# A nanobody against a Psychrobacter DUF3168 domain-containing protein

Target sequence: MDASKLIKSVLDPIVAGRVYPLKVPETAAAIVKGKPYIVYTPITSIDITTDDGHTGHERVPIQIDVYATTYGEANDTMKLALKQISNNIEGAAFDGRSPFPDPDLYRQTADIRIWGTIF

Starting nanobody, numbered sequentially like the target: QVQLQESGGGLVQPGGSLRLSCAASGSTSSIYRMGWYRQDPGKGRELVALIYSNGFPQYAGSVKGRFTISRDNAKNTVYLEMSSLKPEDTAVYYCNARSLDRDGNTYSFWGQGTQVTVSS

The predicted pose of the binder on its target:
């Protein structure tokens, strides 16, 4: 969706384009190896309403995950990512961030909400 | 440092078309977003259109469907194709470029502006 494309466009400069929806695809595995990268996950609910579903007046919740080979790099990359979102997406709301366990990498996760009319 | 050179403004009748160009020079490798803003004497400066380095555009609601922003990355140039022009589009149009440094700080660079006048 346009929110997804906006998030990627805004975050690409932080990590040289290593920004992916949902997961890193197999074709990018070599590209991200040893380097910080970002995965974002738009949170969509099942909309059982009919004609009055999403009107574009609601914030879309999005989970941002940063992965890196060191804790400091993951933390710094997340700080830069959130700053970049704040600078480029009017009305973005931040619900917090934290380190999150990962077996192979250092991970930072953050939850944001952006207006559906930013599309 | 970044320098921006606009061109393409002028006088046009309602319903007409113009194409604005903005060429960026200098330290352009850190530019991640370029765009157009406009200002007329009775109003504040307003966003018209943005384009990110990956080609993703955004438009103000008042111009969506009438204006098209595009970029030529090889020339570090952005274009604004304006069609179905209205008297309300009369303004000075400013090119903007935004760069990002290693510490996450952003910097805006502005052109000198080009006048667009839509008048019968």
């Amino acid at each position: 969706m346009d929110a997804s494309k906006l998030i990627k466009s805004v975050l690409d400069p932080i990590v040289a384009g290593r920004v992916y929806p949902l997961k890193v695809p197999e074709t990018a595995a070599a590209i991200v190896k040893g380097k910080p990268y970002i995965v974002y996950t738009p949170i969509t609910s099942i909309d059982i309403t009919t004609d009055d579903g999403h009107t574009g007046h609601e914030r879309v919740p999005i989970q941002i995950d940063v992965y890196a080979t060191t804790y400091g790099e993951a933390n710094d990359t997340m700080k830069l990512a959130l700053k970049q979102i704040s600078n480029n997406i009017e009305g973005a709301a931040f619900d917090g961030r934290s380190p999150f366990p990962d077996p192979d990498l250092y991970r930072q996760t953050a939850d944001i909400r952006i207006w559906g009319t930013i599309f | 440092q970044v320098q921006l050179q606009e061109s393409g403004g002028g006088l046009v009748q309602p319903g007409g078309s113009l194409r604005l160009s903005c060429a960026a020079s200098g330290s352009t490798s850190s530019i991640y977003r370029m765009g157009w803003y406009r200002q007329d004497p009775g109003k504040g400066r307003e966003l018209v259109a943005l384009i990110y380095s990956n080609g993703f555009p955004q438009y103000a609601g008042s111009v969506k469907g009438r204006f098209t922003i595009s970029r030529d990355n090889a020339k570090n140039t952005v274009y604004l194709e304006m069609s179905s022009l209205k008297p309300e589009d009369t303004a000075v149009y400013y090119c903007n470029a935004r760069s990002l440094d290693r510490d996450g700080n952003t910097y805006s660079f502005w052109g000198q502006g080009t006048q667009v006048t839509v008048s019968s």

All structures and binding outcomes here are computed predictions, and none comes from an experiment.

## The aromatic contacts and their neighbours

The first variant makes three mutations in the nanobody: Y32H and R33P in CDR1, and F56L in CDR2. Y32 rests against target P13, Q84 and N88, both Y32 and R33 hydrogen-bond to N88, and F56 covers target K5, L6 and S9. The variant ranks far lower than the starting design, which remains the incumbent. No reliable bound structure emerges, perhaps because two large rings are replaced while proline constrains the backbone.

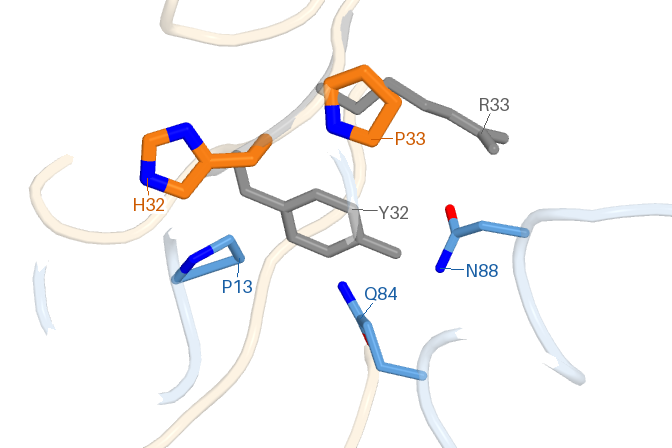
Y32H and R33P overlaid on the incumbent's pose near target P13, Q84 and N88, with old side chains gray, new ones orange and target residues blue. These views use one predicted model apiece and draw its polar contacts as dashes; the discussion ignores those that don't recur across predictions.

Next come Y52F in CDR2 and L100E and N105Y in CDR3. Y52 lies on target L6, S9 and V10, L100 touches target P13 and Q84, and N105 hydrogen-bonds to target K83. Binding is predicted to weaken sharply, and the nanobody's placement becomes uncertain. A charge against the nonpolar ring of P13 may be costly, though any of the three could be responsible.

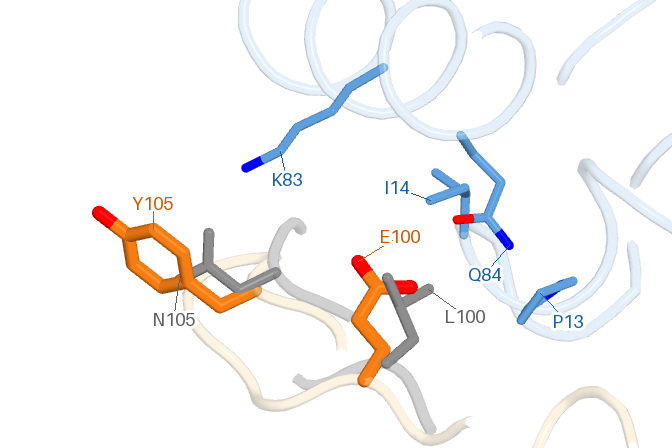
L100E and N105Y laid onto the incumbent's pose beside target P13, K83 and Q84.

Y32P, Y52F and L100A together alter both side chains touching target P13, along with the ring on target L6, S9 and V10. This variant ranks far below the incumbent and has no dependable pose. Proline and alanine probably leave much of the surface around P13 uncovered.

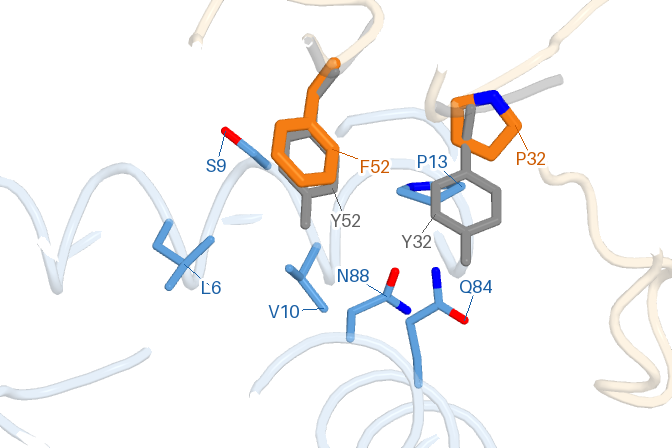
Y52F and Y32P superimposed on the incumbent's pose, with target L6, V10, P13 and N88.

## Around target S9, Q84 and N87

N54F replaces a CDR2 asparagine that sits against target S9 and hydrogen-bonds to it. This mutation alone is predicted to weaken binding greatly. The new contacts cannot be trusted, but phenylalanine has no way to make that bond and may be too bulky for this polar spot.

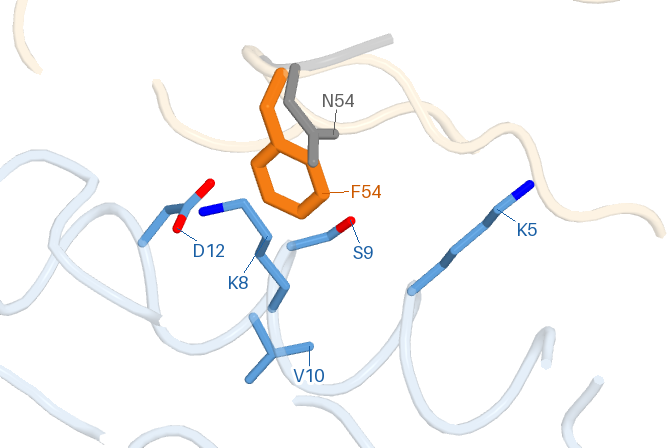
N54F overlaid on the incumbent's pose near target K8, S9 and D12.

R33Y, R98Y and N105L change three hydrogen-bonding residues: R33 reaches target N88, R98 in CDR3 reaches the backbone of target N87, and N105 reaches target K83. The combination ranks much lower, with no convincing docked arrangement. Disturbing several polar links at once is a plausible cause.

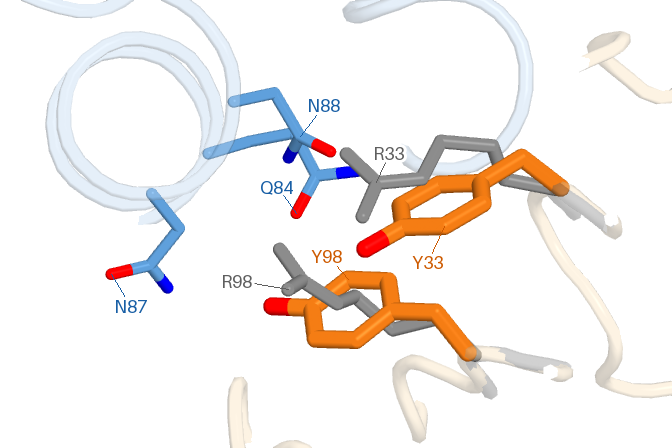
R98Y and R33Y placed on the incumbent's pose beside target Q84, N87 and N88.

T106R puts a long, positive side chain in place of a CDR3 threonine that only grazes target Q84 and N87. Predicted binding weakens steeply, and the complex is poorly defined. Arginine may crowd the site or be repelled by nearby target K83.

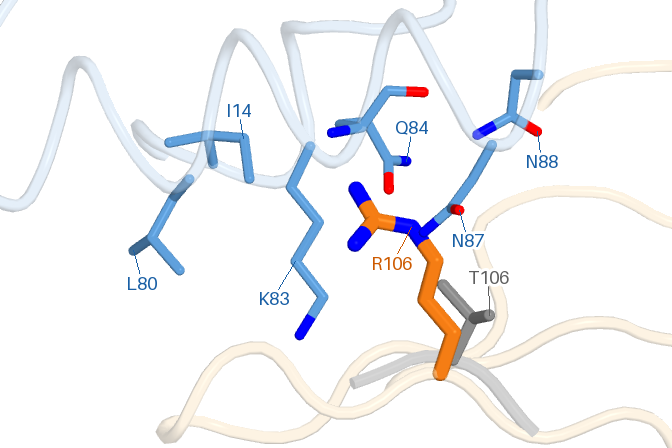
T106R laid onto the incumbent's pose among target K83, Q84 and N87.

Y52K exchanges the ring lying on target L6, S9 and V10 for a flexible, charged chain. The variant ranks far lower and cannot be placed with confidence. The leucine and valine of this helical patch likely need a broad, nonpolar partner.

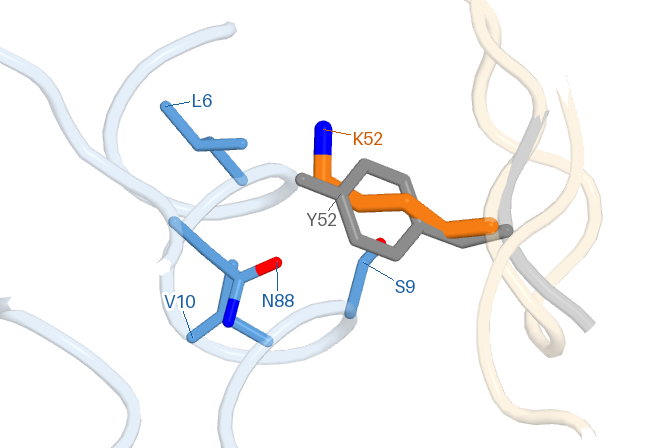
Y52K overlaid on the incumbent's pose against target L6, S9, V10 and N88.

T106N gives the threonine that brushes target Q84 and N87 a small amide replacement. It ranks higher and becomes the incumbent. N106 hydrogen-bonds to Q84 and settles against N87, while the nanobody's Y32 gains its own hydrogen bond to Q84. A compact side chain seems able to close this gap in a way that arginine cannot.

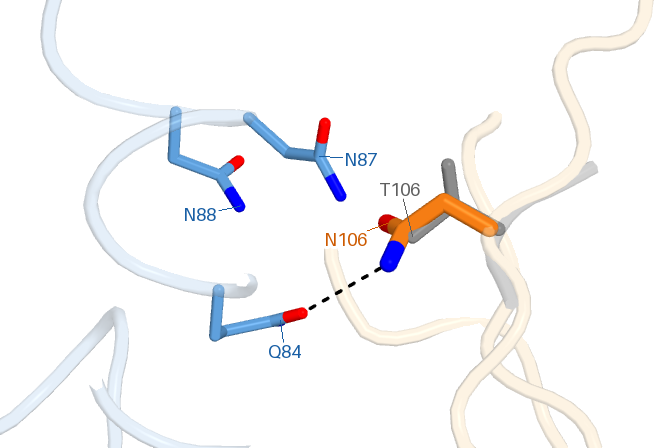
T106N with target Q84, N87 and N88.

## Position 52 and the surroundings of target N88

With N106 in place, R33D, Y52W and R98I replace the arginines bonded to target N88 and N87 and enlarge the ring on target L6, S9 and V10. A large drop in predicted binding follows, with no trustworthy pose. Losing both arginines could explain it, but the effect of the tryptophan cannot be separated from theirs.

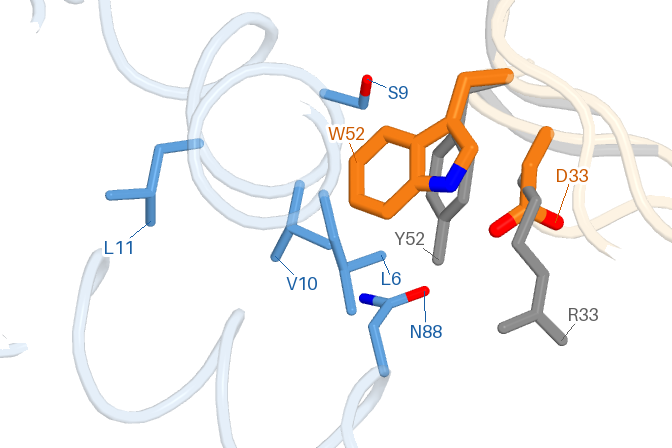
Y52W and R33D superimposed on the incumbent's pose near target L6, S9, V10 and N88.

Another variant pairs Y52W with N106V, changing the same tyrosine and the asparagine that meets target Q84 and N87. The pair is predicted to strengthen binding, and both mutations are carried forward. W52 still covers target L6, S9 and V10 and now extends to N88, while V106 stays against N87 without bonding to Q84.

The surrounding hydrogen bonds shift too. Those from Y32 to target Q84 and from R33 to target N88 disappear, and new ones join N54 to target D12, R98 to target N88, and the D103 backbone to target K83. The larger ring may help by spanning two helical stretches of the target, although neither mutation can take sole credit.

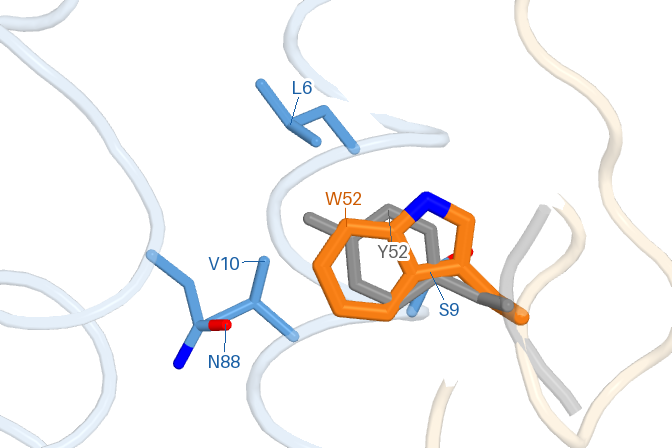
Y52W with target L6, S9, V10 and N88.

## CDR3 beside target K83

Y32Q removes the ring that meets target P13 and N88, and D103P alters the residue whose backbone bonds to target K83. The result ranks far below the new incumbent, and its bound geometry is uncertain. Glutamine offers P13 less flat surface, and proline may bend CDR3 out of position.

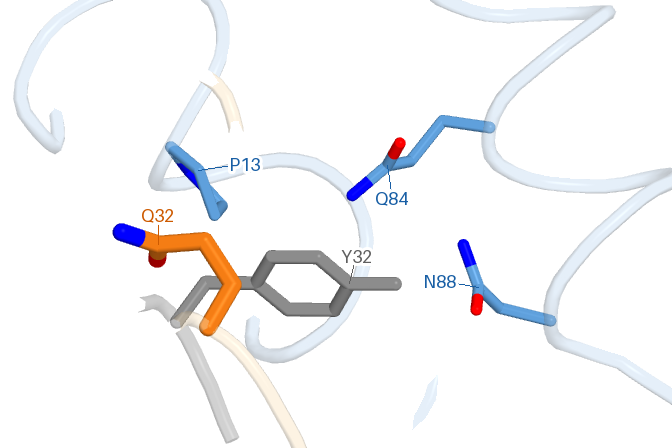
Y32Q beside target P13, Q84 and N88.

D103F and G104E change neighbours in CDR3, where D103 makes its backbone bond to target K83 and G104 skims target L80, K83 and N87. Binding is predicted to be much weaker, and no clear pose is found. The loop may depend on glycine's flexibility, or may not accommodate two larger side chains.

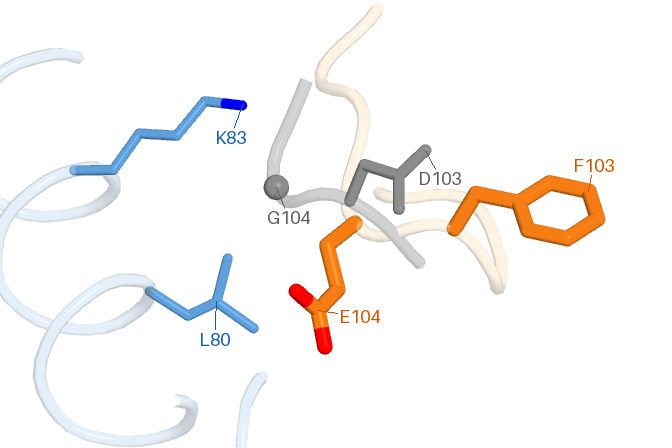
G104E and D103F near target L80 and K83.

N54V, L100I and N105K act on the hydrogen bonds to target S9 and D12, the contact with target P13 and Q84, and the hydrogen bond to target K83, respectively. The variant ranks much lower and lacks a reliable structure. Valine's side chain cannot hydrogen-bond, and the new lysine would face a like charge on K83, so either may contribute.

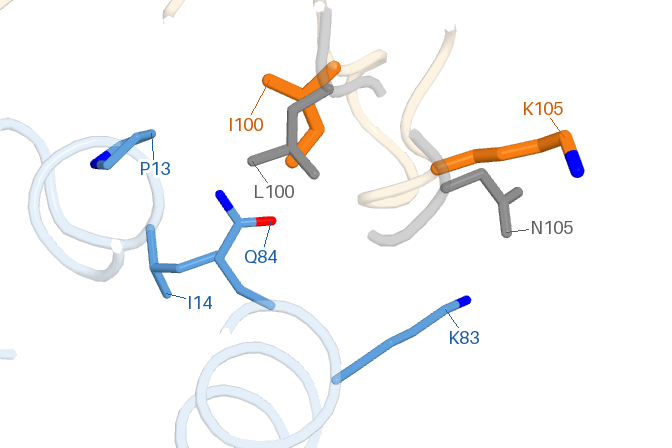
L100I and N105K laid onto the incumbent's pose near target P13, K83 and Q84.

## The target face from L6 to P13

W52F and N54S shrink two CDR2 residues: the tryptophan on target L6, S9, V10 and N88, and the asparagine bonded to target S9 and D12. Together they are predicted to weaken binding substantially. F52 touches the same residues and S54 keeps the bond to S9, but the D12 bond is lost, as is the one from the D103 backbone to target K83. The smaller side chains probably give a looser fit.

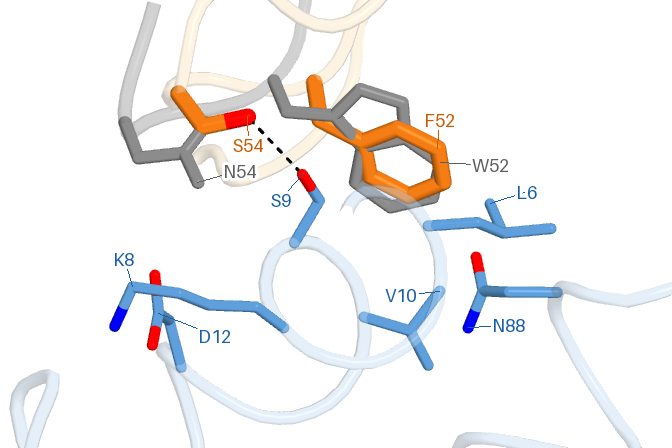
W52F and N54S with target L6, S9, V10, D12 and N88.

Y32F, W52F and S108D follow. Y32 leans on target P13 and hydrogen-bonds to target N88, W52 spans target L6, S9, V10 and N88, and S108 in CDR3 has no lasting contact. This set ranks far lower. F32 touches target P13, Q84 and N88 without the hydrogen bond, F52 no longer reaches N88, and N54 loses its bond to target D12. D108 finds no steady partner either, so a poorer hold on N88 is a likely explanation.

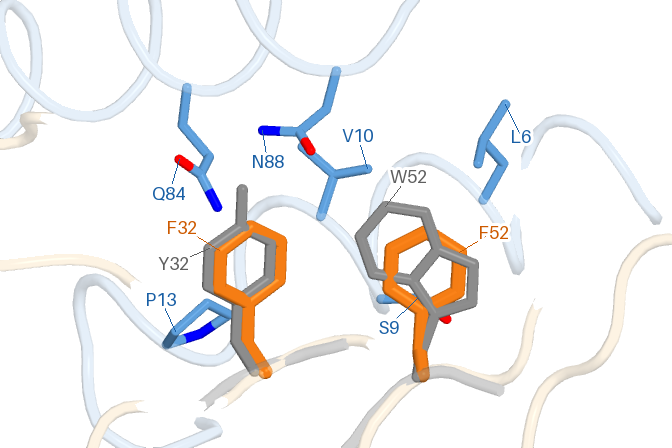
W52F and Y32F with target L6, V10, P13, Q84 and N88.

## Around target K83 and P13

N105D puts a negative charge on the residue that hydrogen-bonds to target K83. The ranking is essentially unchanged, so the incumbent stays. D105 forms a salt bridge with K83, but the attraction may be offset by the cost of drawing both charges away from water.

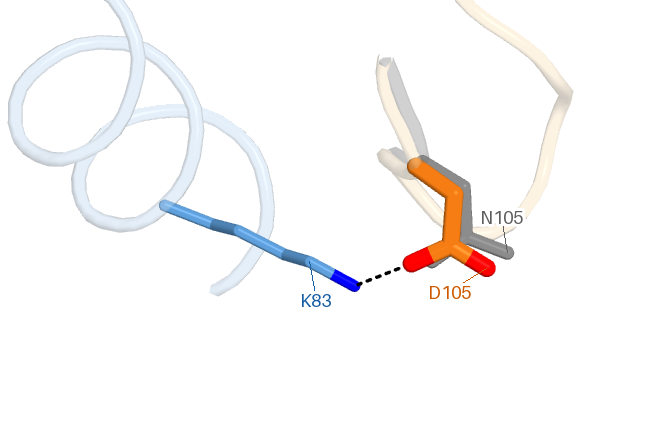
N105D beside target K83.

Y32R, L100E and R102F place charges at the two positions touching target P13 and swap out an arginine that has only faint contact with target L80. Predicted binding falls a long way, leaving the pose unresolved. As with the earlier variant containing L100E, charged groups may be poor partners for the proline ring.

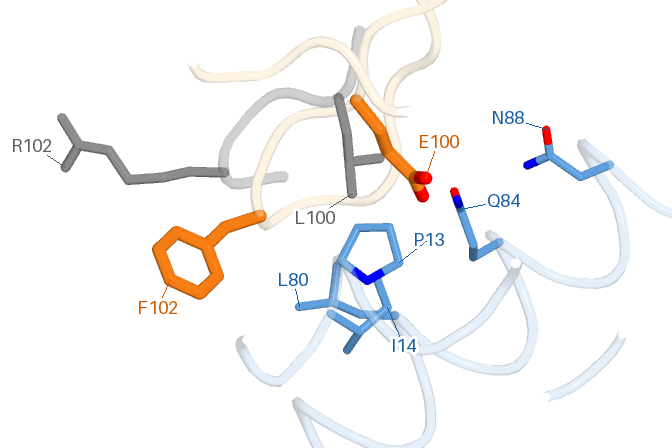
R102F and L100E overlaid on the incumbent's pose near target P13, L80 and Q84.

Y32F and W52F now appear without S108D, removing the hydroxyl that bonds to target N88 and trimming the ring over target L6, S9, V10 and N88. The pair ranks far lower, this time without a dependable pose. S108D is therefore not needed for the drop, which suggests that at least one of Y32 and W52 offers something phenylalanine lacks.

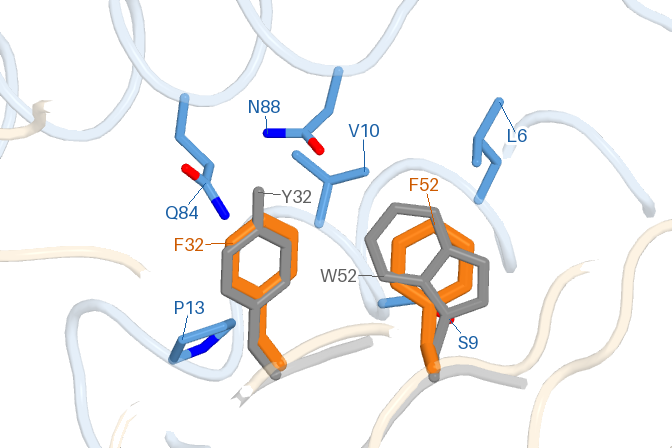
W52F and Y32F near target L6, S9, V10, P13 and N88.

L100V, N105D and S108D all lie in CDR3, where L100 touches target P13 and Q84, N105 bonds to target K83, and S108 makes no consistent contact. This variant ranks higher and takes over as the incumbent. V100 keeps P13 but leaves Q84, D105 forms the salt bridge with K83, and D108 has no stable partner. Since N105D alone is neutral, the gain presumably involves one or both of the other mutations, but the contacts do not show how.

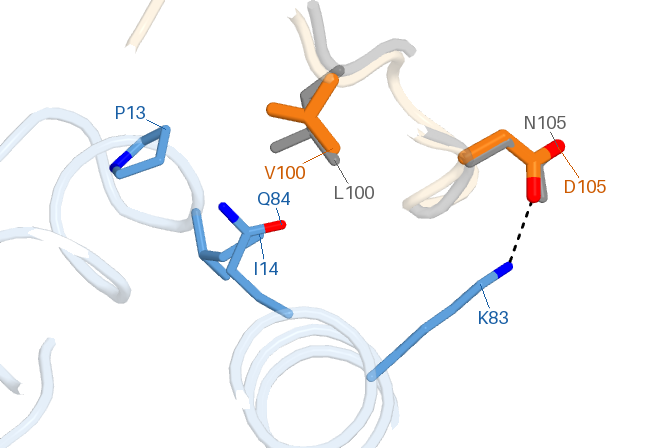
L100V and N105D with target P13, I14, K83 and Q84.

## The whole interface

The best design carries Y52W, L100V, N105D, T106V and S108D. It ranks far higher than the starting nanobody, and its interface is predicted with confidence.

Final sequence: QVQLQESGGGLVQPGGSLRLSCAASGSTSSIYRMGWYRQDPGKGRELVALIWSNGFPQYAGSVKGRFTISRDNAKNTVYLEMSSLKPEDTAVYYCNARSVDRDGDVYDFWGQGTQVTVSS

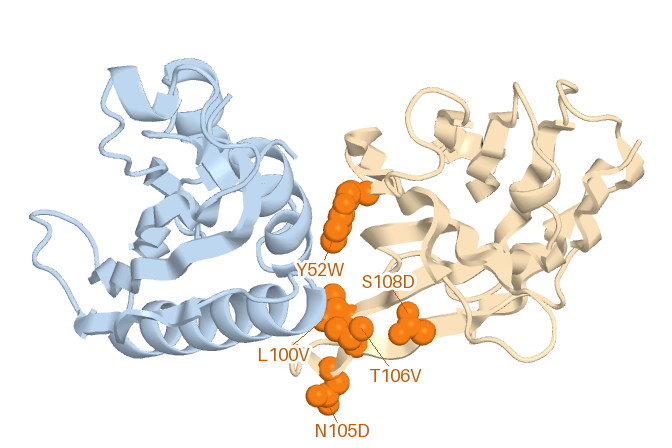
The final complex, with the target pale blue, the nanobody pale orange and the side chains that differ from the start as orange spheres.

The predictions favor a binder that covers the target's helical surface with aromatic rings: W52 on target L6, S9, V10 and N88, F56 on target K5 and L6, and Y32 on target P13 with a hydrogen bond to N88. Compact side chains suit the neighbouring spaces, with nonpolar V100 against P13 and valine or asparagine at 106 against target N87.

They also favor keeping the polar links from N54 to target S9, from R98 to target N87 and N88, and from the D103 backbone to target K83. At position 105, asparagine and aspartate serve K83 about equally well.

The clearest things to avoid, each tested alone, are lysine at 52, phenylalanine at 54 and arginine at 106. Evidence from combined mutations also argues against phenylalanine at 52, replacing Y32 or R98, a negative charge at 100, and prolines in the contacting loops.